A minibinder against a Rhodopirellula transmembrane protein

The starting design was an 88-residue helical minibinder that laid its second and third helices against a largely helical face of a transmembrane protein from Rhodopirellula. All structures described here were models of the complex, and the binding outcomes were predicted from them rather than measured.

Target sequence, possibly a single domain of the protein: MAFKVVSSVTVHYKRVVNYAPFLLPTRDTVMEKYLANVKKYVPNPIEDAVESLVNHLRLALANRDSSTVAATDPEELAGIRSGYCSVNLDLTSEQADAAIQKVCEIMKGDKAKCRVTFYYLLAQESDTMHRVAG

Starting binder sequence: NKEEEEEEIEKEMEKLLKRIEKEIKKNKDYDERKMLKKYLKELEEDLEEGDLEEAEFILAVMARLTRDPDIKKLVKKVLRLLEELIAQ

Here is the predicted structure of the unmutated complex.
């Protein structure tokens, strides 16, 4: 009896801890959370851009570890460079590297860098917000 | 019989998982492709360990959130087959 209860609690705990923020909140609540995080760096953010990014990143945002950017991981930054920066923002490698360096500096005090905010700032600092907002 | 039906369901699920992997590799959206690969790996581990409720949860996440319509269709088929296995 004790082993089964502990096993059930452990399984549900991992699911709740890793995925709970996405499974319970409404779309409006999810948007409100990420908009608030972007506002830490941009007082009057373009809300349509934040909404577009939340939608774009929704698979990553469903997982707590993937909802933040590991800025010290070169493979993660290379993926952002060749993926989002190149494909979605239409940046050259050099432009993407410059934007990534700027955003890492802007967010250096944030130990858990929100992926939505990171991507928002990439578009802002590379003058490509029109690719995100509209 | 029941055992033969379960074997057929498992075999069909394996075929669909291979198709899902192929479709994920074709997906040109880096952010989407990366997360789908992560979830597929977690799903396969859950299935190997017999953690069918955890596998069902991952399939539901993929089905709900993927923006790739081909992958969404395939994942929903796997989810239906897994639900059939659990109900037995």
């Amino acid at each position: 009896m004790a082993f089964k209860v502990v096993s059930s609690v452990t399984v549900h705990y991992k699911r709740v801890v890793n995925y709970a923020p996405f499974l319970l909140p409404t779309r409006d609540t999810v948007m409100e959370k990420y908009l608030a995080n972007v506002k830490k760096y941009v007082p009057n953010p373009i809300e349509d851009a934040v909404e577009s990014l939340v939608n774009h990143l929704r698979l990553a945002l469903a997982n707590r570890d993937s909802s933040t950017v590991a800025a010290t991981d070169p493979e993660e930054l290379a993926g952002i460079r060749s993926g989002y920066c190149s494909v979605n923002l239409d940046l050259t490698s050099e432009q993407a590297d410059a934007a990534i360096q700027k955003v890492c500096e802007i967010m250096k005090g944030d130990k858990a860098k929100c992926r939505v905010t990171f991507y928002y700032l990439l578009a802002q600092e590379s003058d490509t917000m029109h690719r995100v907002a509209g | 019989n029941k055992e033969e039906e379960e074997e057929e369901i498992e075999k069909e699920m394996e075929k669909l998982l291979k198709r899902i992997e192929k479709e994920i590799k074709k997906n040109k959206d880096y952010d989407e492709r990366k997360m789908l690969k992560k979830y597929l790996k977690e799903l396969e581990e859950d299935l190997e360990e017999g953690d069918l409720e955890e596998a069902e949860f991952i399939l539901a996440v993929m089905a709900r959130l993927t923006r790739d319509p081909d992958i969404k269709k395939l994942v929903k088929k796997v989810l239906r087959l897994l639900e059939e296995l659990i109900a037995q």

On binder helix 2, Glu32, Met35, Leu36 and Tyr39 gathered around target Leu59, while Asp31 hydrogen-bonded to target His56 and Tyr119. Binder Glu42, Phe57 and Ile58 met target Tyr19, and binder Glu54 paired with target Arg15. Binder Leu65 and Arg67 lay against target Arg58. Each variant was made from the best design so far, called the reference.

The first variant changed arginine 64 to lysine and isoleucine 86 to methionine. Arg64, on helix 3, had grazed target Phe22 and Arg58, while Ile86, on helix 4, had no lasting contact. The variant ranked higher and became the reference. Lys64 only brushed target Arg58, and Met86 stayed off the interface. Binder Phe57 gained packing on target Phe22, so the benefit may have been indirect.

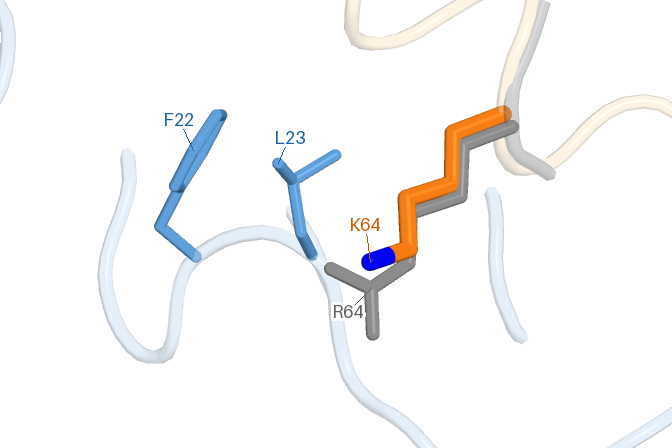
Arginine 64 to lysine near target Phe22 and Leu23, with the old side chain gray, the new one orange and target residues blue. These views use one predicted model apiece and draw its polar contacts as dashes; the description keeps to bonds found in a majority of the models.

Methionine 35 to alanine came with glutamate 44 to isoleucine and alanine 60 to methionine. Only Met35 had steadily touched the target, at Leu59, Ala60 and Ser66. Computed binding went down. The binder shifted, and Ala35 reached only target Leu59, suggesting that a methyl group was too small to fill the space.

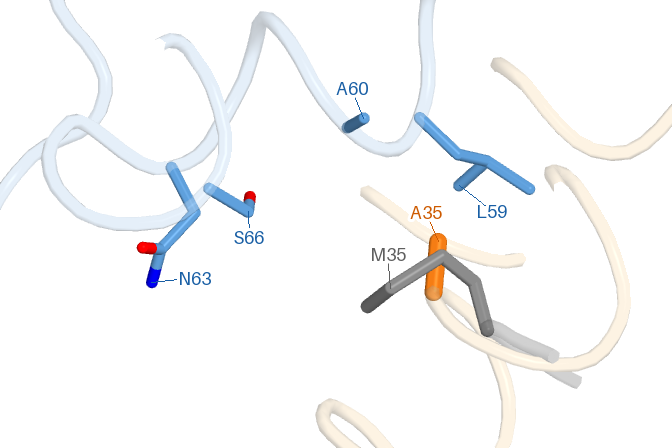
Methionine 35 to alanine, with target Leu59, Ala60, Asn63 and Ser66.

The next variant combined valine 61 to alanine, leucine 65 to phenylalanine and arginine 67 to glutamine. Val61 had rested on target Phe22 and Leu65 on target Arg58 and Leu59, while Arg67 hydrogen-bonded to target His56. It ranked far lower. Phe65 packed broadly in a shifted pose but lacked leucine's backbone hydrogen bond to target Arg58, and Gln67 merely skimmed target Asn55. The lost polar contacts may have outweighed the added packing.

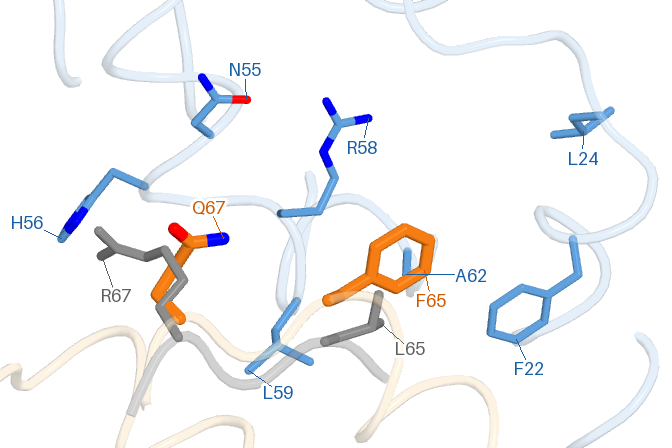
Leucine 65 to phenylalanine and arginine 67 to glutamine, with target Phe22, Asn55, His56, Arg58 and Leu59.

On helix 3, isoleucine 58 to asparagine was paired with alanine 60 to methionine. Ile58 had leaned on target Tyr19, and Ala60 had no stable partner. The pair was predicted to impair binding severely. Met60 reached target Phe22, but Asn58 lost contact, the binder moved, and its Glu54 and Phe57 left target Arg15. A polar amide was probably a poor substitute for hydrocarbon against the tyrosine ring.

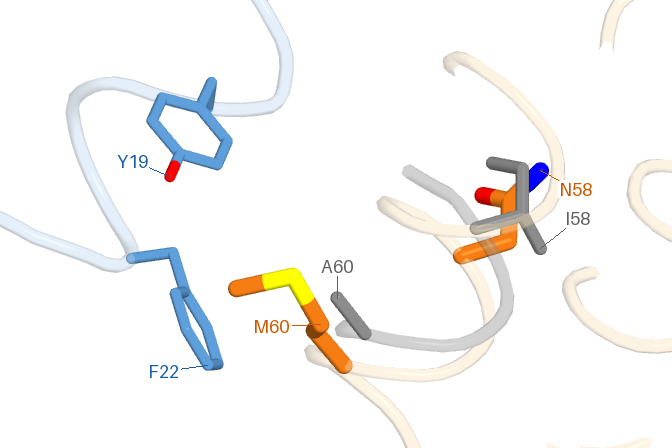
Alanine 60 to methionine and isoleucine 58 to asparagine, with target Tyr19 and Phe22.

Two acids were then shortened, glutamate 42 to aspartate and glutamate 53 to aspartate. Glu42 had hydrogen-bonded to target Tyr19, and Glu53 had just reached target Arg15. This variant ranked lower. Neither aspartate held a contact, plausibly for lack of reach, and binder Phe57 and Val61 came away from target Phe22.

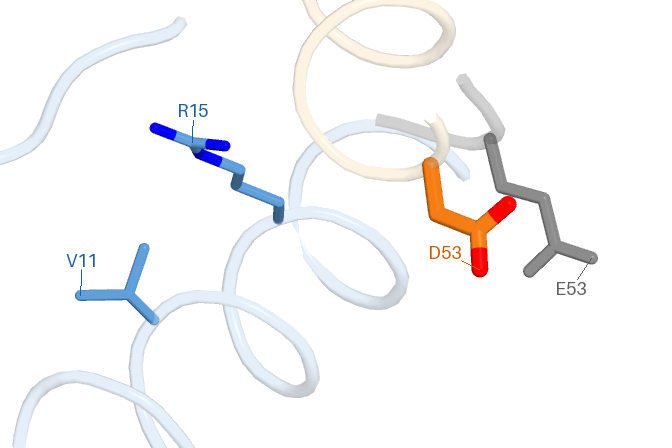
Glutamate 53 to aspartate, with target Val11 and Arg15.

Methionine 35 to tyrosine was tried with phenylalanine 57 to methionine. Met35 had covered target Leu59, Ala60 and Ser66, and Phe57 target Arg15, Tyr19 and Phe22. Computed binding fell. Tyr35 kept its packing and added a hydrogen bond to target Arg115, but Met57 retained only target Tyr19. The pose also shifted, with binder Asp46 replacing Glu54 as the salt-bridge partner of target Arg15. Either replacement could have caused the decline.

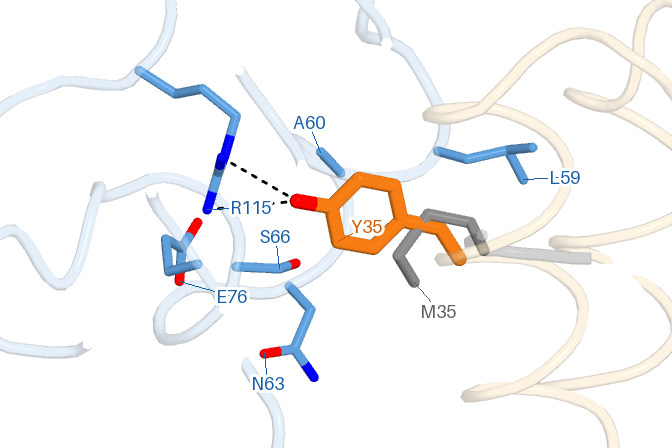
Methionine 35 to tyrosine, with target Leu59, Ala60, Ser66 and Arg115.

Another variant changed tyrosine 30 to tryptophan, leucine 36 to glycine and leucine 65 to asparagine. Tyr30 had lain over target Gly79 and Gly83. Both leucines had touched target Leu59, and the Leu65 backbone had hydrogen-bonded to target Arg58. Computed binding went up, and all three replacements entered the reference. Trp30 also reached target Ile80, perhaps because its broader ring suited the flat surface left by the glycines. Gly36 kept little contact, while Asn65 still lay against target Arg58 and Leu59 without the backbone bond. Binder Tyr39 gained target Asn63, and binder Asp46 paired with target Lys14. No single replacement could be credited.

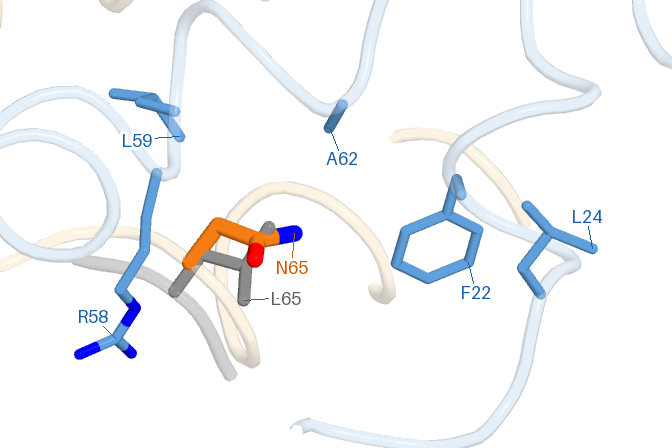
Leucine 65 to asparagine, with target Phe22, Arg58, Leu59 and Ala62.

Tyrosine 39 to methionine and glutamate 54 to serine followed. Tyr39 had contacted target Tyr19, Leu59 and Asn63, hydrogen-bonding to the leucine's backbone, and Glu54 had engaged target His12 and Arg15. The variant ranked about level, so the reference stayed. Met39 still covered target Tyr19 and Leu59, and Ser54 hydrogen-bonded to the target His12 backbone. New packing by binder Met35 on target Tyr19 and Asn63 may have helped offset the lost polar contacts.

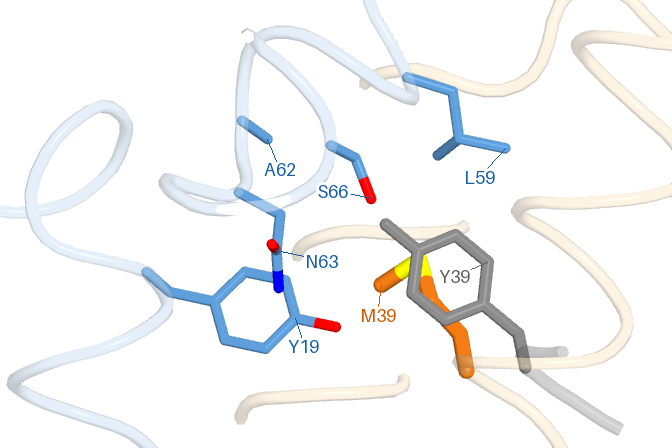
Tyrosine 39 to methionine, with target Tyr19, Leu59 and Asn63.

Alanine 60 to methionine was next combined with arginine 67 to lysine. Ala60 had grazed target Phe22, and Arg67, in the loop after helix 3, had hydrogen-bonded to both the backbone and side chain of target His56. Computed binding went down sharply. Met60 found no steady partner, and Lys67 lay against target His56 and Arg58 without those bonds. Lysine's single amine may have been a poor stand-in for the branched guanidinium group.

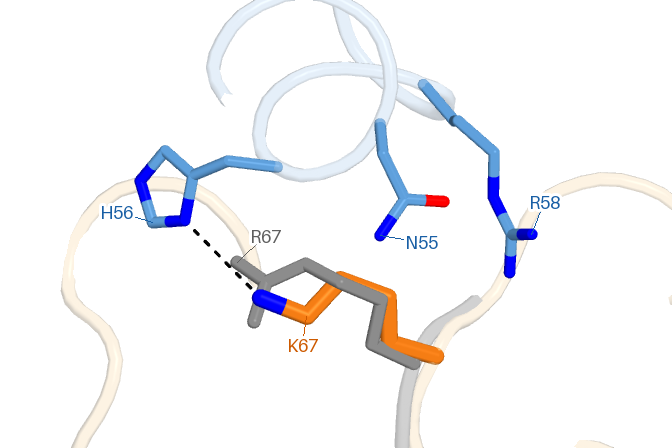
Arginine 67 to lysine, with target Asn55, His56 and Arg58.

Glutamate 54 to serine, threonine 66 to alanine and arginine 67 to lysine were made together. Glu54 had bonded to target His12 and Arg15, Thr66 had brushed target Arg58 and Leu59, and Arg67 had held target His56. The variant ranked far lower. It could not be placed reliably on the target, possibly because two separate polar anchors were disturbed at once.

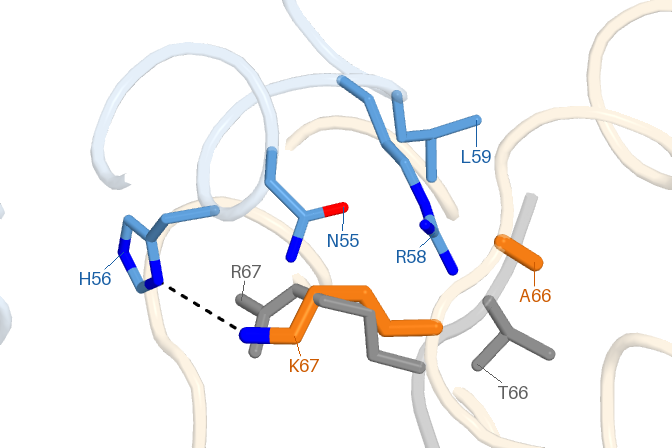
Arginine 67 to lysine and threonine 66 to alanine, with target Asn55, His56, Arg58 and Leu59.

The following variant carried tyrosine 39 to methionine, glutamate 44 to isoleucine and arginine 67 to lysine. Tyr39 had spanned target Tyr19, Leu59 and Asn63, Glu44 had no regular partner, and Arg67 had bonded to target His56. These replacements were predicted to impair binding greatly. Met39 kept target Tyr19 and Leu59, and Ile44 reached target Met1. Here Lys67 preserved the hydrogen bonds, so their loss could not be a general explanation for the lysine variants. Binder Trp30 lost target Ile80 and binder Met35 lost target Ser66, but the contacts did not readily explain so large a drop.

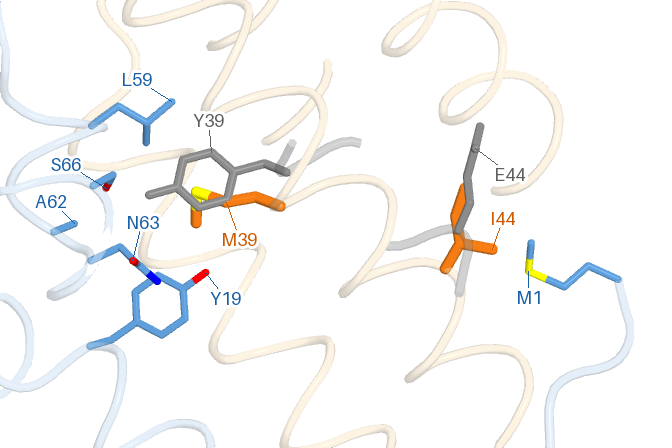
Tyrosine 39 to methionine and glutamate 44 to isoleucine, with target Met1, Tyr19, Leu59 and Asn63.

Three acids then became aromatics: aspartate 29 to tyrosine, glutamate 32 to tryptophan and glutamate 42 to tyrosine. Asp29 had skimmed target His56, Glu32 had rested on target Leu59, and Glu42 had a salt bridge to target Lys14 and a hydrogen bond to target Tyr19. Computed binding fell steeply. No dependable complex emerged, leaving added bulk and lost charge pairing as possible causes.

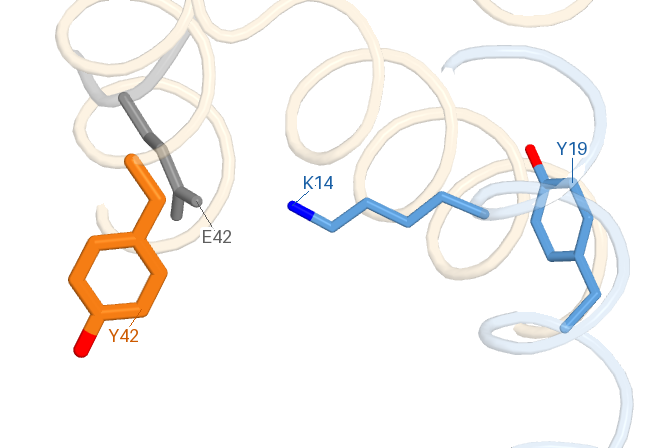
Glutamate 42 to tyrosine, with target Lys14 and Tyr19.

Aspartate 29 to tyrosine was also tried with aspartate 31 to leucine and glutamate 42 to methionine. Asp29 had lightly touched target His56, Asp31 had hydrogen-bonded to target His56 and Tyr119, and Glu42 had engaged target Lys14 and Tyr19. The result ranked far lower, with an uncertain pose. Leucine and methionine could not reproduce the carboxylates' bonds, which likely contributed.

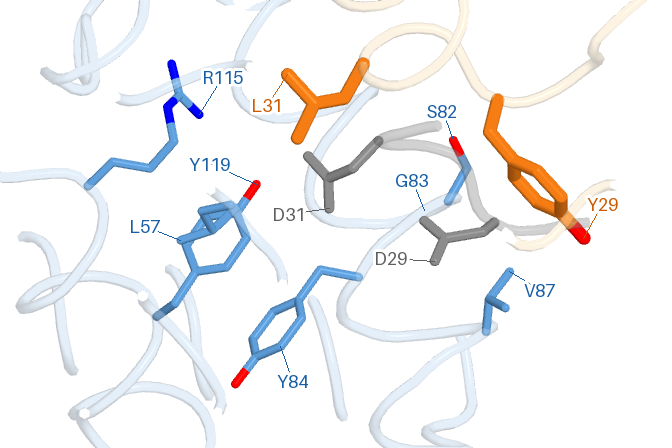
Aspartate 31 to leucine and aspartate 29 to tyrosine, with target Leu57, Tyr84, Arg115 and Tyr119.

Lysine 34 to glutamine accompanied glutamate 42 to aspartate and phenylalanine 57 to methionine. Lys34 had paired with target Glu76 while close to the like charge of target Arg115. Glu42 had held target Lys14 and Tyr19, and Phe57 had covered target Arg15, Tyr19, Phe22 and Leu23. Computed binding was essentially unchanged, and the reference was kept. In a shifted pose, Gln34 had no stable contact, Met57 met target Pro21, and Asp42 this time hydrogen-bonded to target Tyr19. The shift perhaps accommodated the shorter acid, while glutamine shed an attraction and a repulsion together.

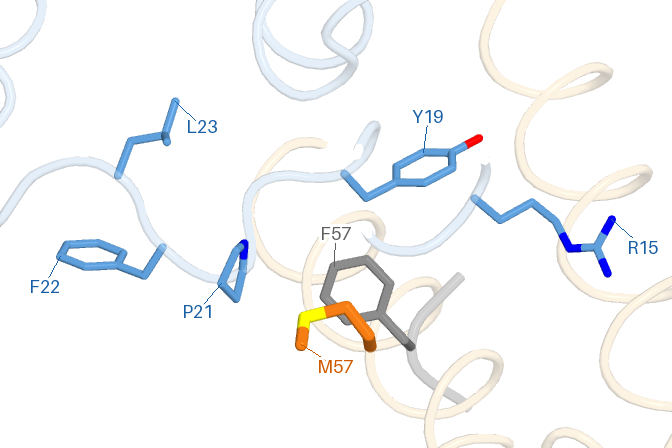
Phenylalanine 57 to methionine, with target Arg15, Tyr19, Pro21, Phe22 and Leu23.

Glutamate 10 to leucine was paired with lysine 38 to leucine. Glu10, on helix 1, had been off the interface, and Lys38 had only grazed target Asn63. The variant ranked far lower. Binder Leu10, Leu17 and Glu44 picked up target Val5, Phe3 and Met1, Leu38 remained marginal, and binder Asp46 switched from target Lys14 to Arg15. These contacts left the size of the loss unexplained.

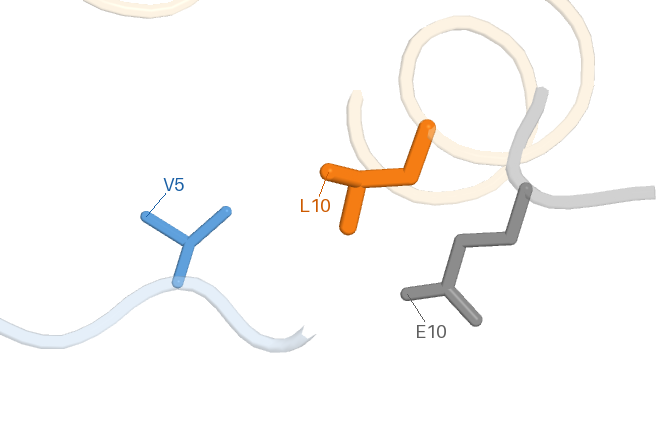
Glutamate 10 to leucine, with target Val5.

Aspartate 31 to glutamate came with lysine 34 to aspartate and glutamate 53 to aspartate. Asp31 had bonded to target His56 and Tyr119, Lys34 had sat by target Glu76 and Arg115, and Glu53 had brushed target Arg15. The set was predicted to impair binding severely, and gave no trustworthy pose. The longer acid at 31 may have fitted poorly, or Asp34 may have repelled target Glu76.

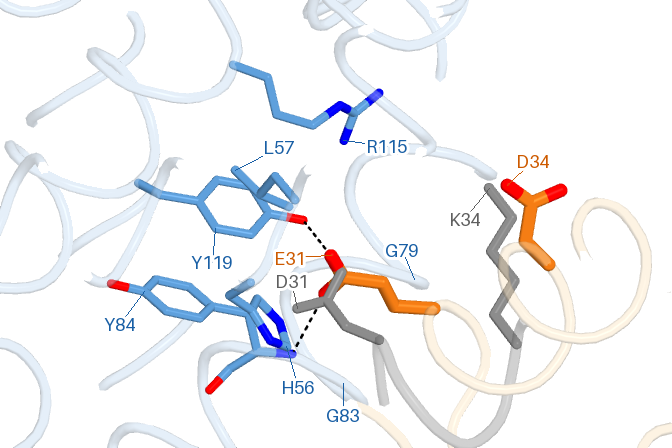
Aspartate 31 to glutamate and lysine 34 to aspartate, with target His56, Leu57, Arg115 and Tyr119.

Another combination was glutamate 42 to lysine, asparagine 65 to glutamine and arginine 67 to lysine. On the target, Lys14 and Tyr19 had met binder Glu42, Arg58 and Leu59 had met binder Asn65, and His56 had met binder Arg67. Computed binding went far down. The binder's placement was unresolved, though a positive charge facing target Lys14 was a plausible liability.

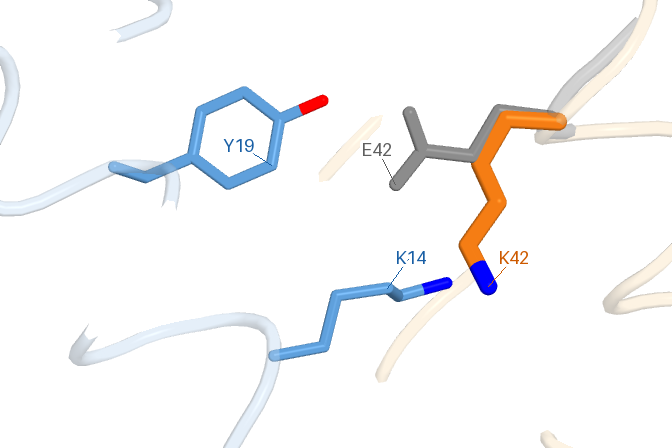
Glutamate 42 to lysine, with the variant laid onto the reference's pose beside target Lys14 and Tyr19.

Two loop residues were changed together, aspartate 51 to asparagine and arginine 67 to lysine. Asp51 had no persistent contact, whereas Arg67 had hydrogen-bonded to target His56. The variant ranked far lower and yielded no reliable complex. Losing the arginine seemed the likelier cause, although Asp51 might have supported the binder's own fold.

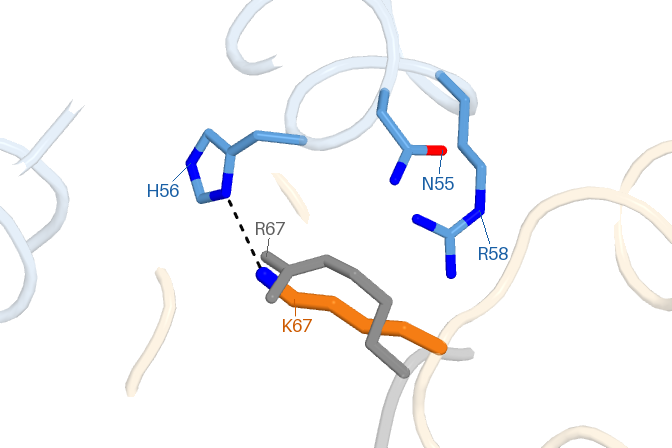
Arginine 67 to lysine, beside target Asn55, His56 and Arg58.

The best design overall was the seventh variant, which ranked higher than the start and had a confidently predicted interface. It carried tyrosine 30 to tryptophan, leucine 36 to glycine, arginine 64 to lysine, leucine 65 to asparagine and isoleucine 86 to methionine.

Final binder sequence: NKEEEEEEIEKEMEKLLKRIEKEIKKNKDWDERKMGKKYLKELEEDLEEGDLEEAEFILAVMAKNTRDPDIKKLVKKVLRLLEELMAQ

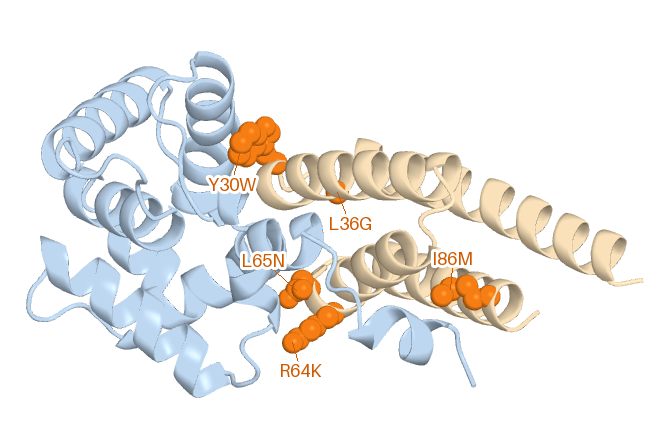
The whole final complex, with the target pale blue, the binder pale orange and side chains that differ from the start as orange spheres.

The predictions favored a binder with hydrophobic packing flanked by well-placed polar groups, although every position was judged through combined replacements. For packing, they favored a broad aromatic at binder position 30 over target Gly79, Ile80 and Gly83, methionine at 35 against target Leu59, and isoleucine at 58 against target Tyr19. The preferred polar groups were aspartate at 31 for target His56 and Tyr119, an acid at 42 able to reach target Tyr19, and arginine at 67 for target His56. Methionine at 39 with serine at 54 was tolerated, while aspartate at 42 and methionine at 57 depended on context.

The predictions argued against replacing binder Asp31 or Arg67, even with a residue of the same charge, and against removing the acid at 42, since every such variant ranked far lower. They also disfavored variants with a polar residue at 58, methionine at 60, or new hydrophobic side chains reaching the target's N-terminus.